Engineer: The target is lactoylglutathione lyase from a flowering plant: MAASSEHKESPSNNPGLHSTPDDATKGYIMQQTMFRIKDPKVSLDFYSRVLGMSLLKRLDFPEMKFSLYFLGYEDPASAPTEPADRTVWTFSKKATIELTHNWGTESDPEFKGYHNGNSEPRGFGHIGVTVDDTFKACERFEQLGVEFVKKPDDGKMKGIAFIKDPDGYWIEIFDLKTIKSVAAGAS

The starting design is an 88-residue minibinder: GFDYRKLDVERNEGAFQLLDYAMKQVAAKLRELEANAGDAASRELARSLRPLRNDFQNAAFDFISSGGNPAMRRRAVAVALRILREVQ

Where do they meet?

Analyst: Binder helix 1 lies against the target loop Glu63, Met64 and Lys65. Helix 2 crosses target strands carrying Met34, Arg36, Phe66, Leu68, Thr100 and Asn102, and reaches the loop from Trp103 to Tyr114. All structures and outcomes here are computed predictions, scored at the interface rather than measured.

Engineer: Arg53 on helix 2 only grazes target Trp103 and Gly104. What does Arg53→Asn do?

Analyst: Predicted affinity falls sharply, and no reliable pose emerges. Such light contacts don't explain that, though asparagine's poor helix propensity may contribute. The start remains the running best.

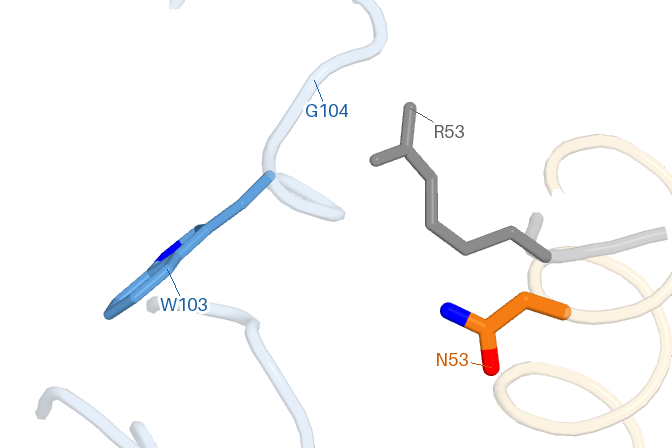
Arg53→Asn beside target Trp103 and Gly104, with the old side chain gray, the new one orange and target residues blue. These views use one predicted model apiece and draw its polar contacts as dashes; a bond that most other predictions lack is treated as absent in the text.

Engineer: Binder Asn58 hydrogen-bonds to target Arg36 and Asn102. What about Asn58→Tyr?

Analyst: That design is expected to be a much weaker binder, and its placement is uncertain. A bulky ring probably cannot reproduce the compact amide's hydrogen bonds.

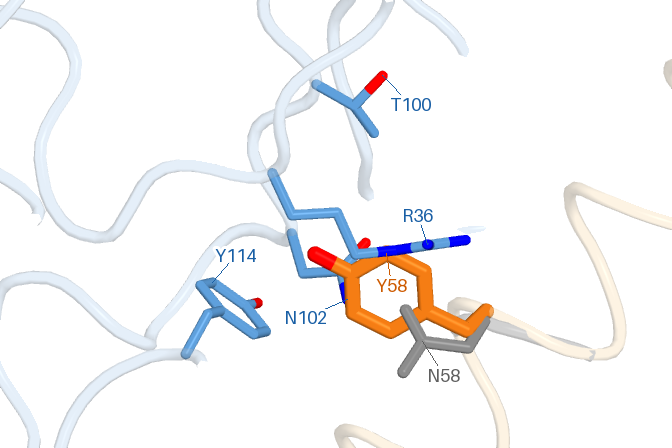
Asn58→Tyr, laid onto the earlier design's pose, near target Arg36, Thr100, Asn102 and Tyr114.

Engineer: On helix 1, Asp20 brushes target Glu63 and Met64. How does Asp20→Ile fare?

Analyst: Predicted affinity rises, making this the running best. Ile20 rests against both residues, although binder Phe16 loses its packing with Glu63. The likely gain is nonpolar surface in place of a negative charge beside a glutamate.

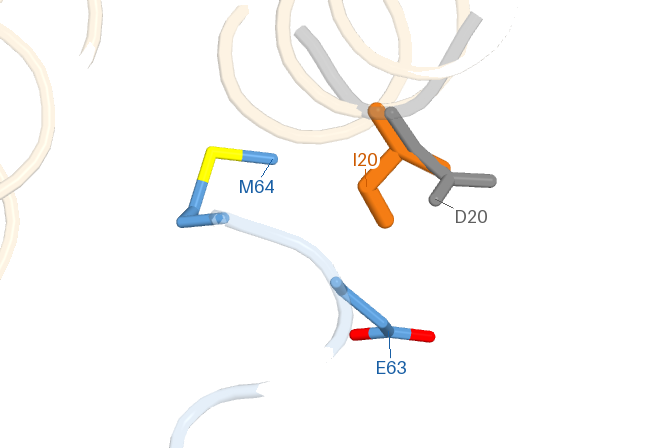
Asp20→Ile beside target Glu63 and Met64.

Engineer: One turn along, Met23 lies against target Met64 and Lys65. And Met23→Trp?

Analyst: It is expected to hurt badly, leaving no dependable pose. The rigid indole may be too large for the space beside this loop.

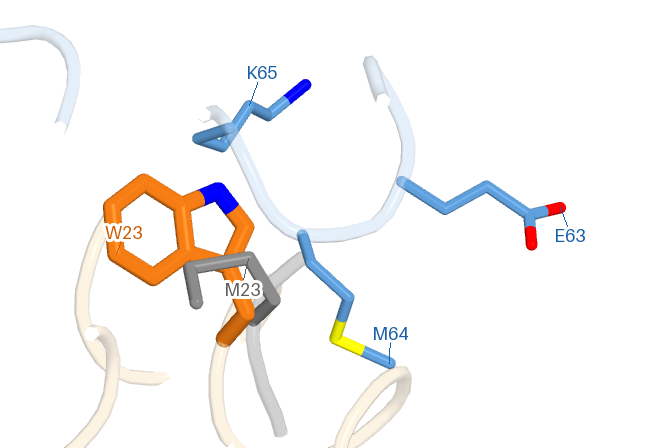
Met23→Trp near target Glu63, Met64 and Lys65.

Engineer: What about Met23→Leu, at that same contact?

Analyst: This design is far inferior by the score, so Met23 stays. There is no trustworthy complex to inspect, but in these surroundings the shorter, branched leucine may fail to replace methionine's packing.

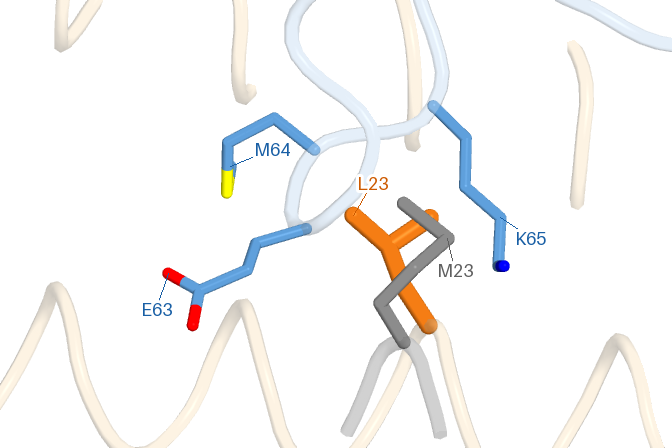
Met23→Leu near target Glu63, Met64 and Lys65.

Engineer: Lys6, in a binder loop, has no lasting target contact. What happens with Lys6→Ala?

Analyst: It is predicted to be harmless but no help, and is not kept. Alanine also makes no steady contact, which presumably explains the indifference.

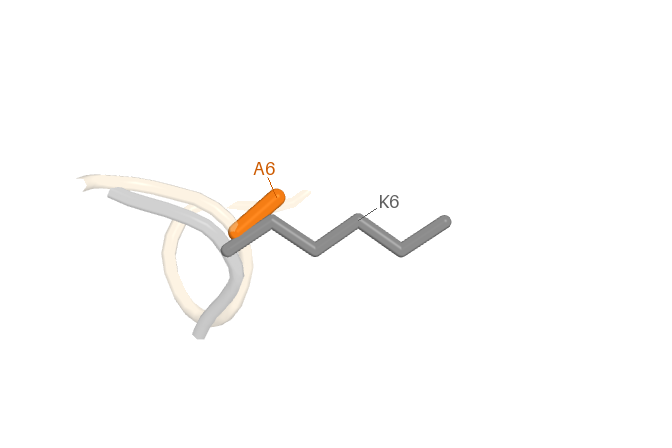
Lys6→Ala, with no target residue close enough to draw.

Engineer: Back at binder Asn58, with its bonds to target Arg36 and Asn102, what does Asn58→Ser give?

Analyst: A steep fall in predicted affinity, with no convincing pose. Serine is probably too short to bridge both partners. Since larger and smaller replacements both suffer, asparagine's geometry seems to matter.

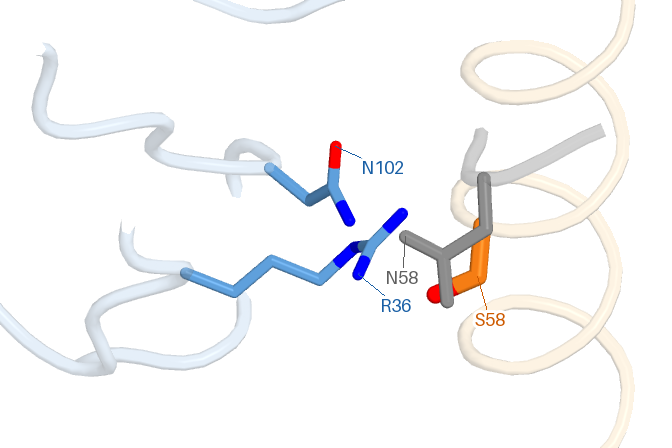
Asn58→Ser beside target Arg36 and Asn102.

Engineer: Phe61 on helix 2 sits on target Met34, Phe66, Leu68 and Thr100. How about Phe61→Trp?

Analyst: It is expected to be a weaker binder than the running best. Tryptophan adds a hydrogen bond to Thr100 but loses Leu68, suggesting that the larger ring fits this patch less well.

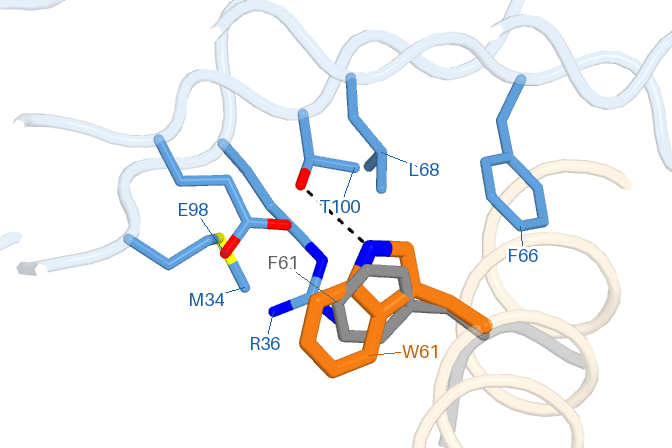
Phe61→Trp among target Met34, Phe66, Leu68 and Thr100.

Engineer: Ser65, further along helix 2, has no consistent partner. What does Ser65→Met change?

Analyst: It is expected to help, and joins Ile20 in the running best. Met65 reaches the target's Phe61 and Phe66, while binder Ile64 picks up contact with target Met64. The longer, nonpolar side chain likely covers aromatic surface beyond serine's reach.

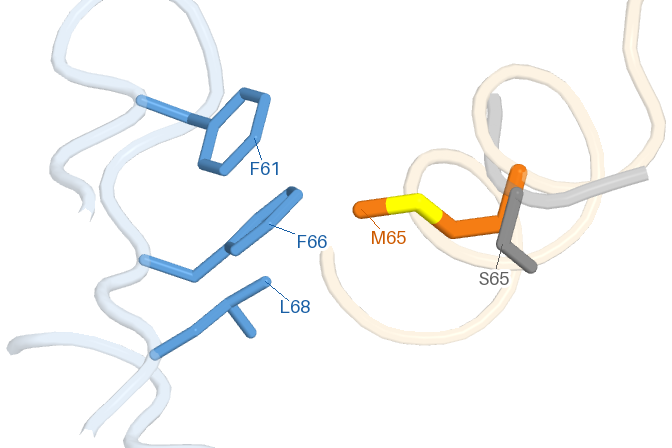
Ser65→Met near target Phe61, Phe66 and Leu68.

Engineer: In that design, binder Phe61 touches target Met34, Phe66 and Thr100. And Phe61→Tyr?

Analyst: Predicted affinity rises, and the mutation is carried forward. Tyrosine keeps those contacts, touches target Leu68 and hydrogen-bonds to target Glu98, though binder Ile64 slips off target Met64. The hydroxyl seems to add a polar partner without spoiling the ring's fit.

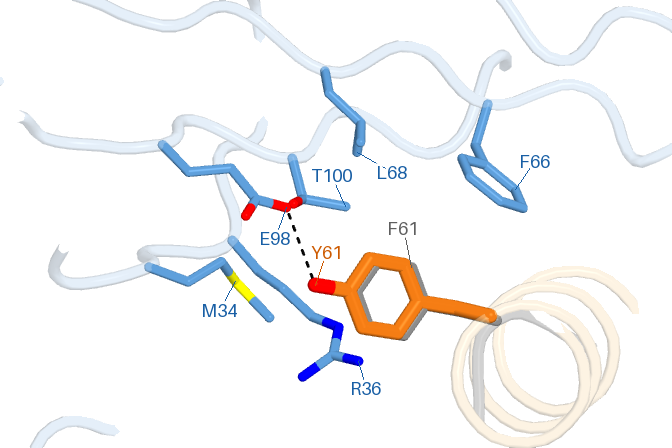
Phe61→Tyr among target Met34, Phe66, Leu68, Glu98 and Thr100.

Engineer: On helix 2, Asn54 hydrogen-bonds to target Asn102 and Tyr114, Asn58 to target Arg36 and Asn102, and Ile64 leans on target Phe66. What about Asn54→Trp + Asn58→Trp + Ile64→Trp?

Analyst: Together they are predicted to be very harmful, and the binder cannot be placed reliably. Lost hydrogen bonds and crowding are plausible causes, but no single mutation can be blamed.

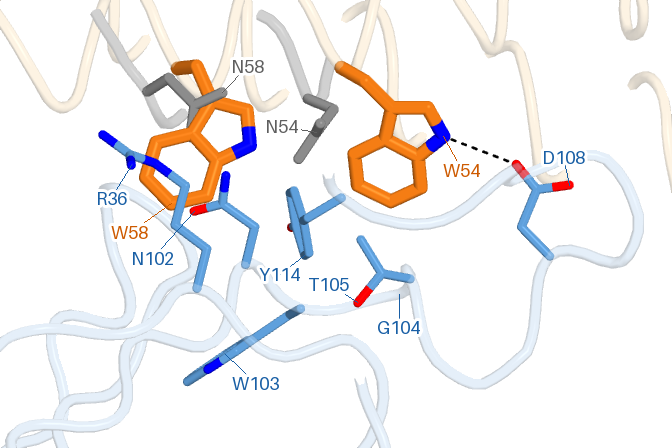
Asn54→Trp + Asn58→Trp near target Arg36, Asn102, Trp103 and Tyr114.

Engineer: Ala27 on helix 1 just skims target Lys65. How does Ala27→Asp compare?

Analyst: Predicted affinity is about unchanged, so the running best keeps alanine. Aspartate lies against Lys65 without forming a salt bridge, perhaps gaining too little to matter.

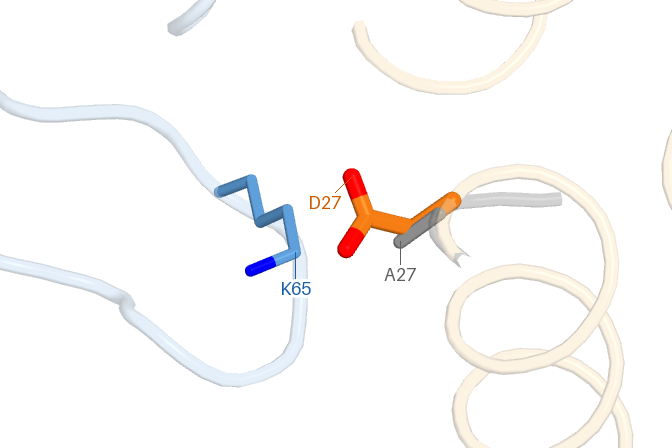
Ala27→Asp beside target Lys65.

Engineer: Phe16 on the same helix makes only slight contact with target Glu63 and Met64. And Phe16→Met?

Analyst: The two designs are about level by the score, and Phe16 stays. Methionine settles against target Met64, apparently trading one modest contact for another.

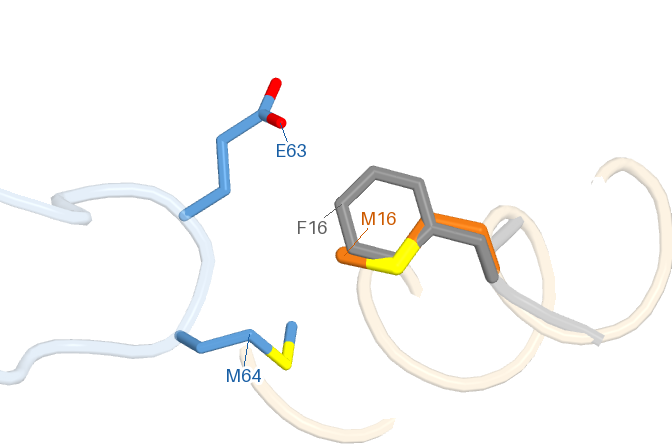
Phe16→Met beside target Glu63 and Met64.

Engineer: Binder Met23 contacts target Met64 and Lys65, Ala27 grazes that lysine, and Phe56 on helix 2 has no steady partner. What does Met23→Leu + Ala27→Asp + Phe56→Leu do?

Analyst: This is expected to be a stronger binder, and becomes the running best. Leu23 keeps both contacts, Asp27 forms a salt bridge with target Lys65, and Leu56 meets target Met64. Elsewhere, binder Phe16 regains target Glu63 and binder Arg50 forms a salt bridge with target Glu110. However, binder Ile20 leaves Met64, and binder Arg53 sits near the like-charged Lys65.

Alone, Met23→Leu is very harmful by the score in an earlier design, and Ala27→Asp is neutral. The three may repack around the loop together, but nothing isolates the share due to Leu56.

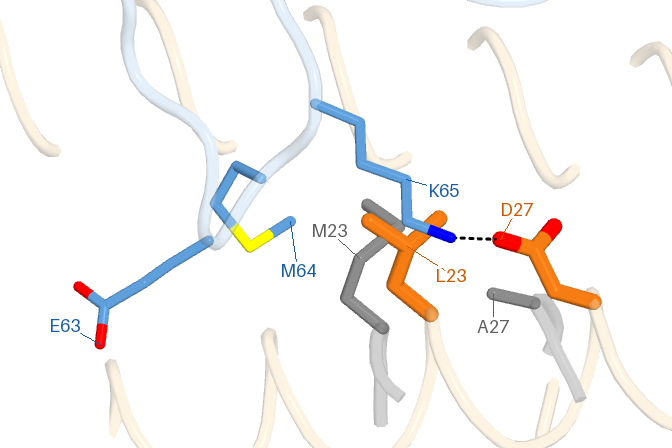
Met23→Leu + Ala27→Asp near target Glu63, Met64 and Lys65.

Engineer: Binder Ile64 rests on target Phe66. What about Ile64→Trp by itself?

Analyst: Predicted affinity falls, so isoleucine stays. Tryptophan contacts target Phe61 instead, while binder Met65 loses target Phe66 and binder Phe16 loses target Glu63. Its bulk probably disturbs the packing of both helices.

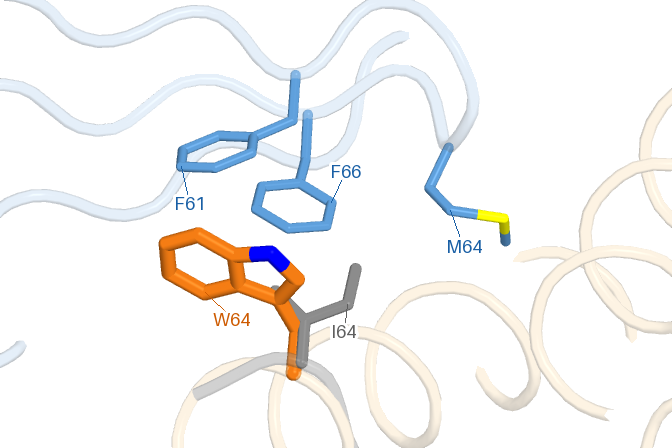
Ile64→Trp near target Phe61, Met64 and Phe66.

Engineer: Binder Tyr61 covers target Met34, Phe66, Leu68 and Thr100 and hydrogen-bonds to Glu98. What happens with Tyr61→Lys?

Analyst: Predicted affinity holds about steady, and tyrosine is retained. Lysine loses Met34 but lies along the other three, forming a salt bridge with Glu98 and a hydrogen bond to Thr100. Those interactions may compensate for the missing ring.

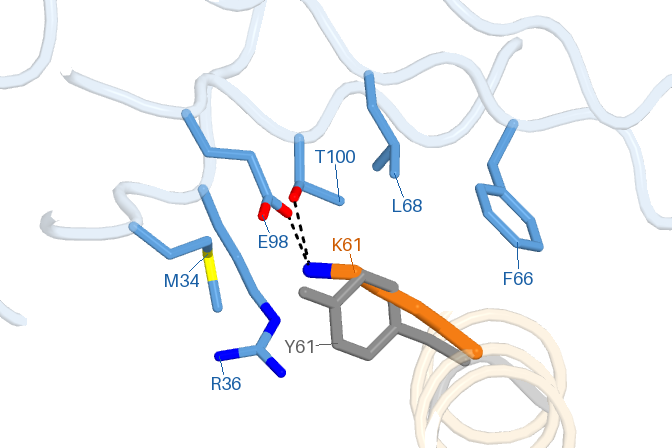
Tyr61→Lys among target Met34, Phe66, Leu68, Glu98 and Thr100.

Engineer: Which design is best overall?

Analyst: The one carrying Asp20→Ile + Met23→Leu + Ala27→Asp + Phe56→Leu + Phe61→Tyr + Ser65→Met. It has a confidently modelled interface and is expected to be a far stronger binder than the start: GFDYRKLDVERNEGAFQLLIYALKQVDAKLRELEANAGDAASRELARSLRPLRNDLQNAAYDFIMSGGNPAMRRRAVAVALRILREVQ

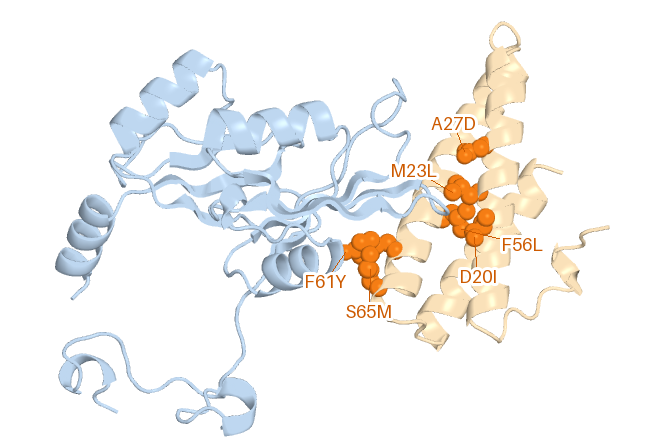
The whole final complex, with the target pale blue, the binder pale orange and side chains that differ from the start as orange spheres.

Engineer: So what does this target want from a binder?

Analyst: The predictions favor a precise polar core on helix 2. Binder Asn54 and Asn58 bond to target Asn102, Tyr114 and Arg36 between them, while binder Gln57 and Arg53 bond to the target backbone. Binder position 61 does best with a side chain that lies across the strands and offers target Glu98 a polar tip, as tyrosine and lysine do. Beside it, binder Ile64 and Met65 cover target Phe66.

Along the target's Glu63 to Lys65 loop, the predictions favor nonpolar binder Ile20, plus Leu23, Asp27 and Leu56 as a set. They disfavor tryptophan at binder positions 23, 61 and 64, asparagine at 53, tyrosine or serine at 58, and Leu23 introduced alone.